# A two-helix minibinder against ATP synthase subunit delta

The starting design is a 72-residue minibinder, two helices joined by a loop, lying against a helical face of ATP synthase subunit delta from the Patescibacteria group.

Target sequence: MAKISPKNIAKAVYDATEGKSGQDLAFTLKRSVVMLHKKRMLGKADEILNALQDIFDKKTGTVRMKVTTAKGIGYGEKNRLEHEVKERFKAQHVKSEFFEDQELLGGMRIEVGDEVLDTTYKNKLHQLERFLIQGK

Starting design: EEEEEELDELLKKAEERMEEFMKELEKDIREIFKDDGDEEDKEKALKIVRSFFRMFRSLLRSIFEFLRRRRR

Folding the sequences together gives this model.
């Protein structure tokens, strides 16, 4: 087994459970967890679950966004950001988390998938457009 | 309207059945790891089970939303 990565494990677990329900699903998941224990991969549980979440998000049309700002942002700005991301990624759902970090000297940090936008005071719409569209 | 109520009831029943299966699986996991002596591994196994069922429940709801839109 030259490369056993959390992403490959997550894919294997998803593929094994795809199309199953009820007892068959539970049995398959049980076997998967027991196999991970035997291969001493349970220490990577968080990484495996993050990769699994990415797979399920693609199936449900969900895009996740993390926004960090120096100070709180208003309800209107939160809604605007979520709407822009939903339209740009053609997502069915946007799940967002908002954080404050006073060590930021203004602007905001926006994370969507692997992309990170570190802005200060530029036009938020144009910054979001450029970086989020480049998320390919 | 009556079809929407039927779909909601079916979803509710499906979610209840999934919760029952998840609880049974958690019990099985605790039994399997009972003699392992590694509490951290047991907790990580349970975390995977609970998180997977939460993700699967979200997918199930997404399918029901699709069906609801087709029958409007």
């Amino acid at each position: 087994m030259a490369k056993i990565s959390p992403k490959n494990i997550a894919k294997a677990v998803y593929d094994a459970t795809e199309g199953k329900s009820g007892q068959d699903l539970a049995f398959t998941l049980k076997r998967s967890v027991v196999m991970l224990h035997k291969k001493r991969m349970l220490g990577k549980a968080d990484e495996i679950l993050n990769a699994l979440q990415d797979i399920f998000d693609k199936k449900t049309g969900t895009v996740r966004m993390k926004v960090t700002t120096a100070k709180g942002i208003g309800y209107g700005e939160k809604n605007r950001l979520e709407h822009e991301v939903k339209e740009r990624f053609k997502a069915q759902h946007v799940k967002s988390e908002f954080f404050e970090d006073q060590e930021l000297l203004g602007g905001m940090r926006i994370e969507v998938g692997d992309e990170v936008l570190d802005t200060t005071y530029k036009n938020k719409l144009h910054q979001l457009e450029r970086f989020l569209i480049q998320g390919k | 309207e009556e079809e929407e109520e039927e779909l909601d009831e079916l979803l509710k029943k499906a979610e209840e059945r999934m919760e029952e299966f998840m609880k049974e699986l958690e019990k099985d996991i605790r039994e399997i790891f009972k003699d392992d002596g590694d509490e951290e591994d047991k907790e990580k196994a349970l975390k995977i089970v609970r998180s997977f069922f939460r993700m699967f429940r979200s997918l199930l709801r997404s399918i029901f939303e699709f069906l609801r839109r087709r029958r409007r």

The binder's first helix runs past target Leu29, Lys30, Val33 and His37. Its second helix sets Phe52 among target Val13, Thr17, Leu25, Leu29 and Phe56, and Met55 against target Leu49, Leu52, Gln53 and Phe56. Salt bridges join binder Asp28 to target Lys30 and binder Lys47 to target Asp46.

All structures and binding outcomes here are predictions, with no affinity measurements behind them. Each candidate carries replacements in the binder and is compared with the reference, the best design so far.

## D36E/K44R/L59I

The candidate D36E/K44R/L59I is predicted to bind more weakly than the starting design, which remains the reference. In the binder's loop, the longer Glu36 hydrogen-bonds to target His37, which Asp36 only grazes. Binder Arg44 keeps the lysine's partners, while Ile59 loses touch with target Lys59. Binder Arg69 also comes near target Lys86, a like charge. These small changes do not single out a cause.

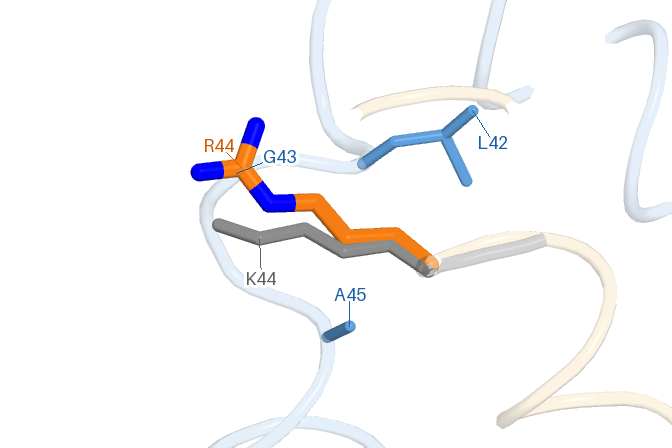
K44R beside target Leu42, Gly43 and Ala45, with the old side chain gray, the new one orange and target residues blue. The close-ups each come from a single predicted structure, whose polar contacts are dashed; the text goes by what most predictions agree on, which may be fewer bonds.

## F33P/D41N

The predicted effect of F33P/D41N is strongly negative, and the pair is dropped. In the reference, binder Phe33 lies against target His37 and Leu42, and binder Asp41 also touches Leu42. The candidate cannot be placed reliably. Proline lacks a backbone amide hydrogen and may disrupt the first helix, although Asn41 could contribute too.

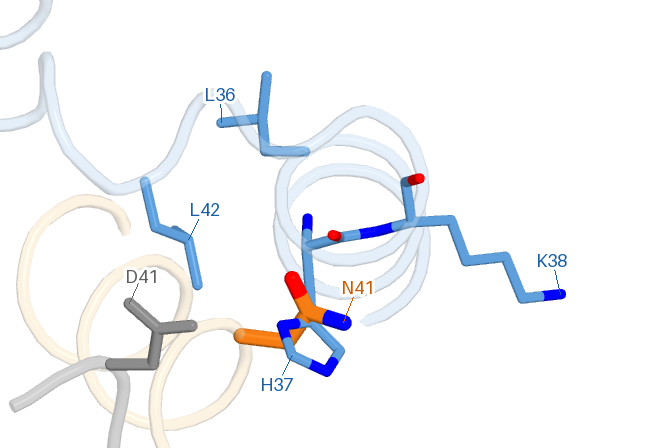
D41N, overlaid on the earlier design's pose, near target Leu36, His37, Lys38 and Leu42.

## F33L/F56R

F33L/F56R is predicted to strengthen binding and becomes the reference. Binder Leu33 keeps the contact with target His37 but gives up Leu42, which binder Ala45 now touches. Binder Arg56 still lies along target Leu25 and adds hydrogen bonds to the backbone of target Thr17 and Lys20. Arginine plausibly suits this spot because it combines a nonpolar stem with a hydrogen-donating tip, but either replacement could supply the gain.

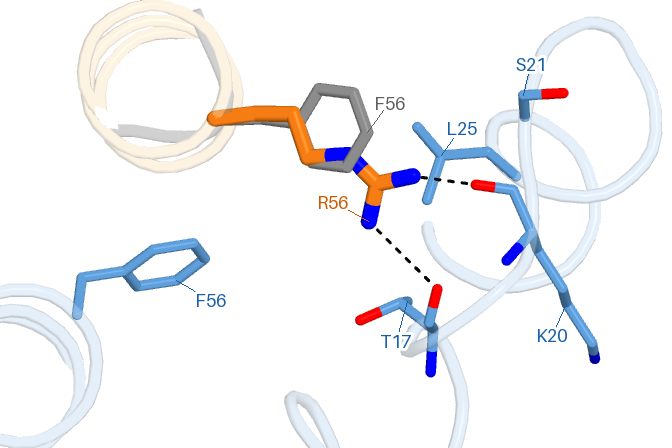
F56R among target Thr17, Lys20, Ser21, Leu25 and Phe56.

## V49I/F53R/M55K

The calculation strongly disfavors V49I/F53R/M55K, so the reference stands. No dependable binding arrangement emerges. Binder Val49 only brushes the target, but Phe53 covers target Leu25 and Leu29, and Met55 covers the patch around target Leu49 and Phe56. Putting charges on these largely nonpolar surfaces probably costs hydration without adequate compensation.

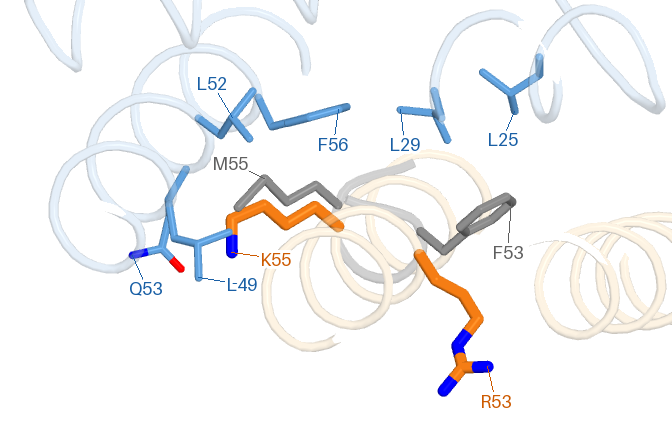
M55K and F53R with target Leu25, Leu29, Leu49, Leu52, Gln53 and Phe56.

## I29N/F53M

I29N/F53M is predicted to bind much more weakly and is set aside. Binder Met53 retains the phenylalanine's partners, target Leu25 and Leu29. Polar Asn29, however, has no stable contact where the binder's isoleucine meets target Val33, and the neighboring salt bridge from binder Asp28 to target Lys30 disappears. This suggests a loosened first helix, though methionine may also fit less well than the ring.

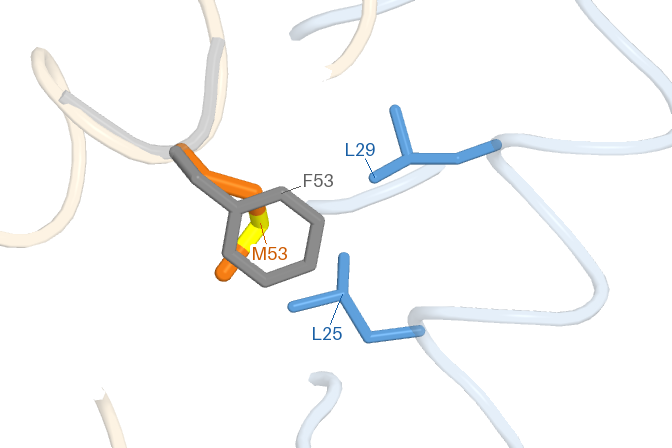
F53M next to target Leu25 and Leu29.

## F21T/M55I/R56E

F21T/M55I/R56E is predicted to be strongly deleterious and is not kept. Binder Thr21 only skims target Gly22 and Gln23, where the phenylalanine rests. Ile55, branched close to the backbone, no longer reaches target Leu49 or Leu52. Glu56 cannot donate the arginine's hydrogen bonds to the target backbone and also leaves target Leu25. The losses on the binder's second helix offer a plausible explanation.

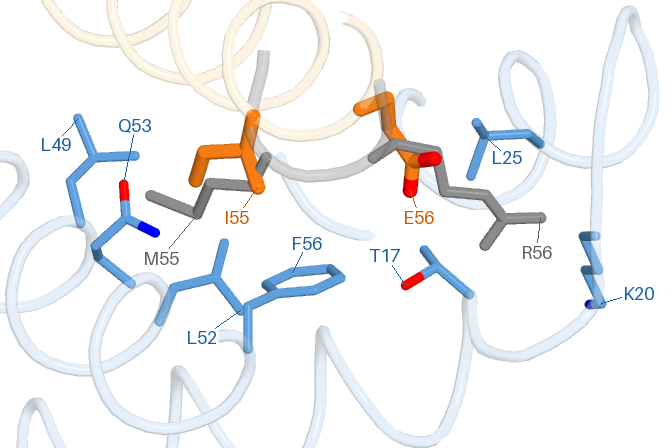
M55I and R56E with target Thr17, Lys20, Leu25, Leu49, Leu52 and Phe56.

## F21S/L33G

For F21S/L33G the predicted effect is negative, leaving the reference in place. Binder Ser21 hardly meets the target, and Gly33 loses the leucine's contact with target His37. Binder Ile29 and Ile32 also lose contacts, although Asp41 gains a hydrogen bond to target His37. Glycine offers no side chain and favors flexibility, so the first helix may be less well supported.

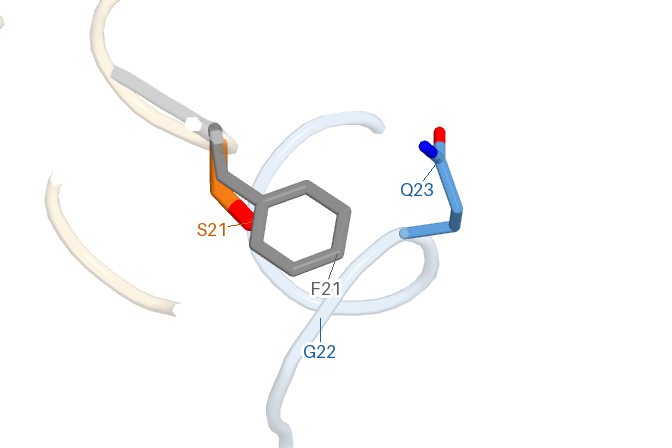
F21S near target Gly22 and Gln23.

## F52L/M55I

F52L/M55I is predicted to weaken binding greatly and is discarded. The calculation finds no trustworthy placement for it. In the reference, binder Phe52 and Met55 together span the hydrophobic surface from target Val13 to Leu49. Leucine and isoleucine are nonpolar too, so size and shape probably matter here, though their separate costs are unknown.

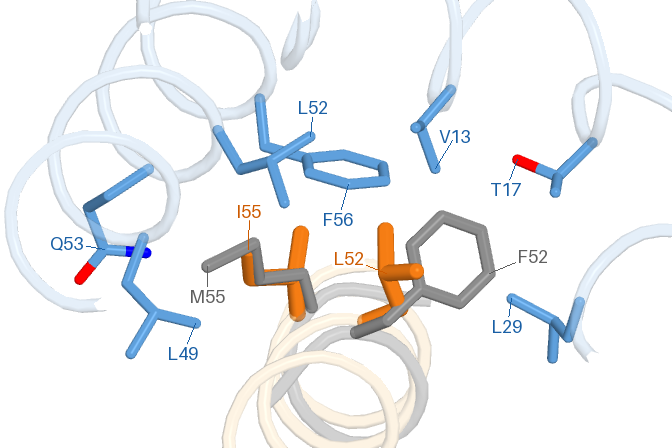
F52L and M55I with target Val13, Thr17, Leu29, Leu49, Leu52 and Phe56.

## D36A/K47M/R69K

D36A/K47M/R69K is predicted to be neutral, and the reference is retained. Binder Met47 trades the salt bridge with target Asp46 for contact with target Ala45, while binder Lys44 takes over the bridge, perhaps compensating. Binder Ala36 remains marginal near target His37. Binder Lys69 makes no lasting contact, removing the close approach of like charges at target Lys86 without a net benefit.

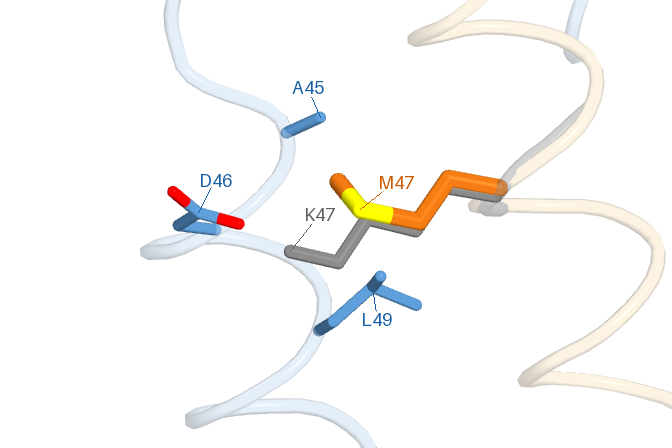
K47M beside target Ala45, Asp46 and Leu49.

## F21Y/L25F

F21Y/L25F is heavily disfavored by the calculation and goes no further. Both replacements enlarge side chains on the binder's first helix, yet both lose partners. Tyr21 keeps target Gly22 but not Gln23, and Phe25 keeps target Leu29 but not Lys30. The added bulk may prevent the helix from seating closely.

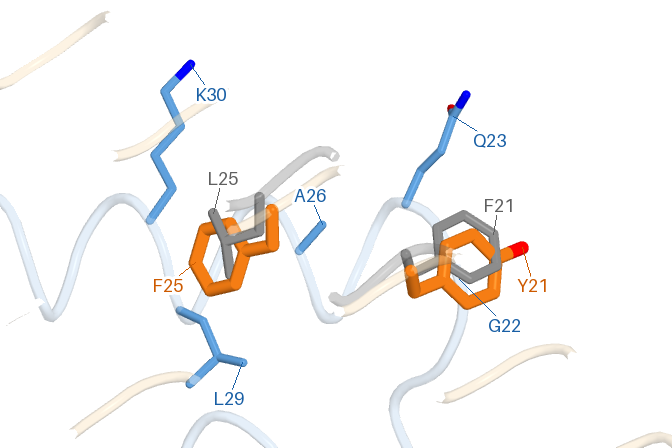
L25F and F21Y with target Gly22, Gln23, Ala26, Leu29 and Lys30.

## F21T/S58E/L59E

F21T/S58E/L59E is predicted to bind more tightly and becomes the new reference. Binder Glu58 forms a salt bridge with target Arg64, which the short serine does not reach, although it also approaches negatively charged target Asp57. Binder Glu59 keeps the leucine's contacts with target Phe56 and Thr60, and Thr21 touches target Gly22. Binder Arg56 shifts from target Thr17 and Leu25 toward target Phe56.

The new bridge is a plausible source of the gain, but it is not isolated. F21T also appears in a strongly disfavored candidate, so that earlier result cannot simply be blamed on threonine.

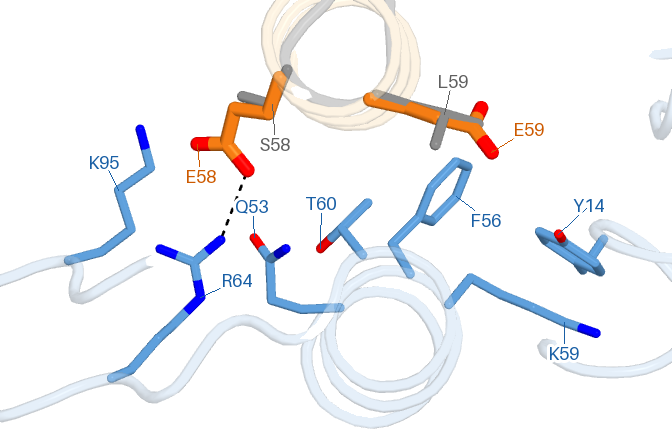
L59E and S58E near target Gln53, Phe56, Lys59, Thr60, Arg64 and Lys95.

## M55N/S62F

The calculation disfavors M55N/S62F, and neither replacement is carried forward. Binder Asn55 hydrogen-bonds to target Gln53 but abandons target Leu49 and Leu52. Binder Phe62 stays against target Thr60 and His93 without the serine's hydrogen bond to the histidine. The new polar contact apparently cannot repay the combined losses.

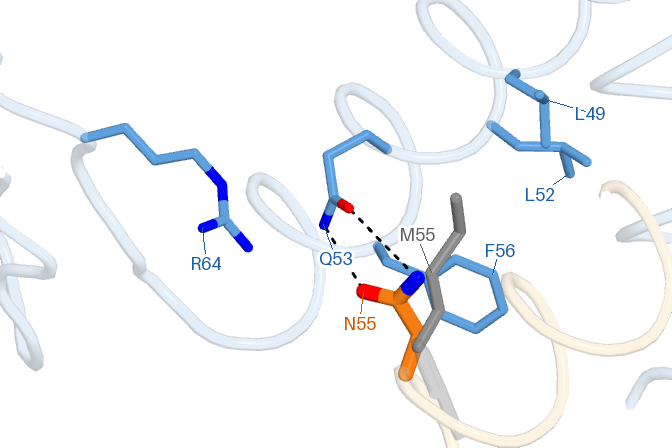
M55N with target Leu49, Leu52, Gln53, Phe56 and Arg64.

## D41E/M55N/S62F

D41E/M55N/S62F is predicted to bind more weakly than the reference, which is again kept. Binder Asn55 and Phe62 behave as in the preceding candidate. At the start of the binder's second helix, the longer Glu41 contacts target His37 instead of Leu42. This added replacement does not rescue the pair.

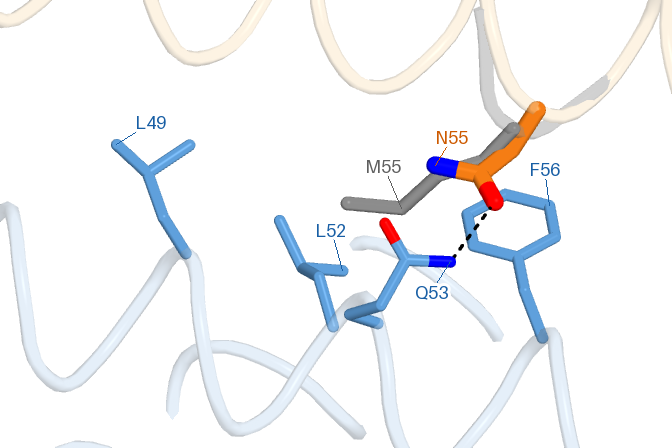
M55N, in the candidate with D41E, beside target Leu49, Leu52, Gln53 and Phe56.

## D28E/E59K/R69I

The predicted effect of D28E/E59K/R69I is negligible, so the reference does not change. Binder Glu28 preserves the salt bridge with target Lys30. Binder Lys59 still touches target Phe56 and Thr60, and adds a hydrogen bond to target Tyr14 and a salt bridge with target Glu18. Binder Ile69 loses both the arginine's hydrogen bond to the target Gln92 backbone and its proximity to target Lys86. Gains and losses may cancel, and position 59 seems to accept either charge.

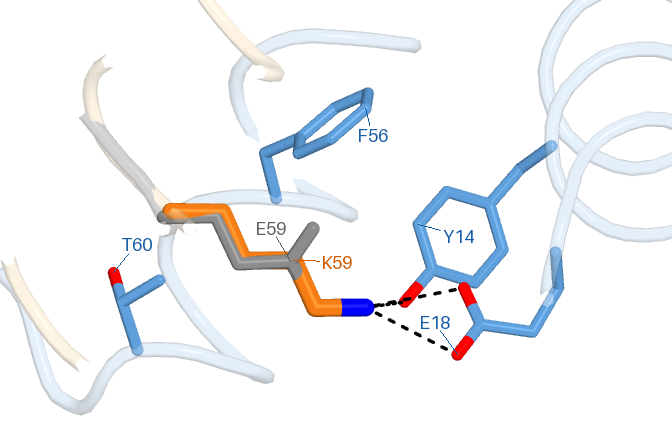
E59K with target Tyr14, Glu18, Phe56 and Thr60.

## L25D/D36L/K44Q

L25D/D36L/K44Q is predicted to be highly deleterious and is rejected. Binder Asp25 retains only target Ala26, losing Leu29 and Lys30, and the bridge from binder Asp28 to target Lys30 breaks. Binder Leu36 cannot hydrogen-bond to target His37 as the aspartate now does, and Gln44 loses target Gly43. A short, charged side chain beside target Leu29 is the likeliest problem, though it is not tested alone.

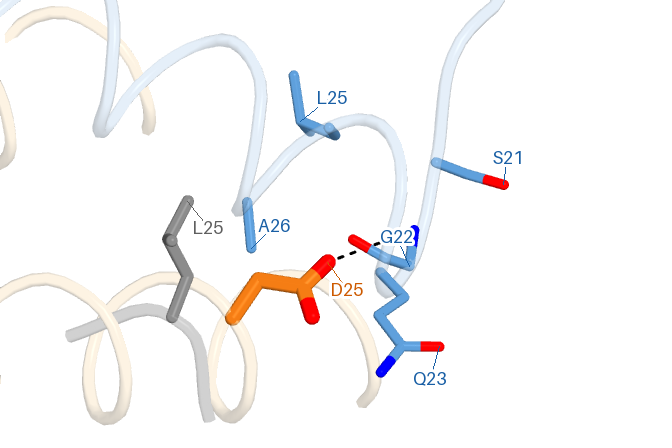
L25D, with the old binder overlaid on the new pose, near target Ser21, Gly22, Gln23, Leu25 and Ala26.

## I48M/S62D/E65D

I48M/S62D/E65D is predicted to leave binding about the same and is not adopted. Flexible binder Met48 keeps target Ala45 and Leu49 and extends to target Leu36 and Ile48. Binder Asp62 gains a salt bridge with target Lys95, but both it and the shortened Asp65 lose hydrogen bonds to target His93. These exchanges may offset one another.

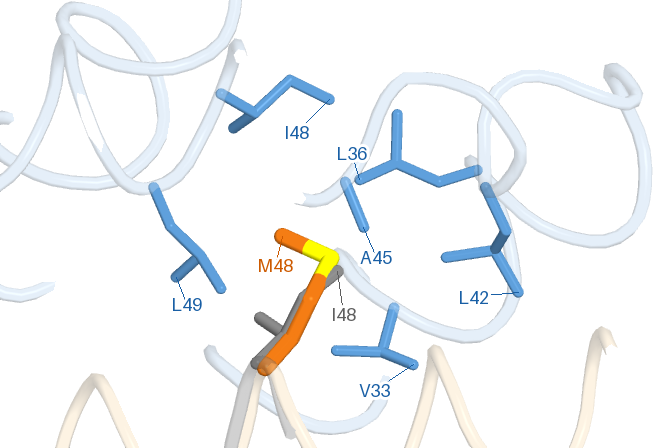
I48M among target Val33, Leu36, Leu42, Ala45, Ile48 and Leu49.

## The final design and what the target asks of a binder

The best design carries F21T/F33L/F56R/S58E/L59E. It is predicted to bind much more tightly than the start, and its interface is modelled with confidence.

Final design: EEEEEELDELLKKAEERMEETMKELEKDIREILKDDGDEEDKEKALKIVRSFFRMRREELRSIFEFLRRRRR

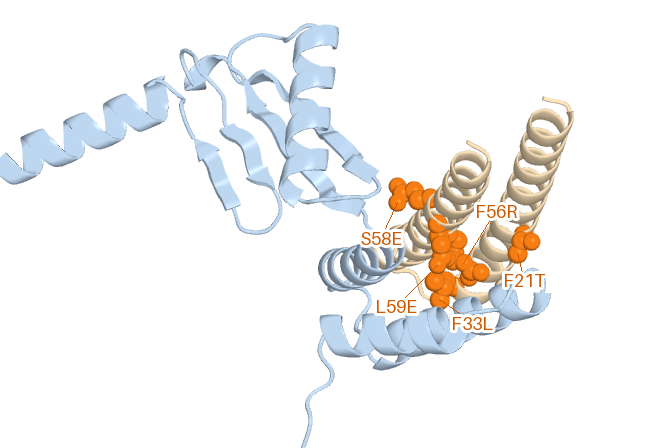
The whole final complex, with the target pale blue, the binder pale orange and side chains that differ from the start as orange spheres.

Because replacements come in groups, the lessons for single positions are inferences. The predictions favor a hydrophobic center, with binder Phe52 and Phe53 over target Leu25 and Leu29, and the long, unbranched Met55 reaching target Leu49, Leu52 and Phe56. Every candidate that replaces one of these is disfavored. On the binder's first helix, they favor aliphatic Leu25, Ile29 and Leu33 along the target surface from Leu29 to His37, with an acidic residue at 28 facing target Lys30.

Around that center, the favored design uses polar side chains: binder Arg56 toward the backbone of target Lys20 and binder Glu58 toward target Arg64. Binder position 59 appears to accept a long side chain of either charge, and position 21 does not require a ring. Methionine seems tolerated at binder positions 47 and 48.

The predictions argue against charged or small polar residues at binder positions 25, 29, 53 and 55, against shrinking Phe52 or enlarging Leu25, and against proline or glycine at 33. They give little reason to trade the hydrophobic center for an extra hydrogen bond.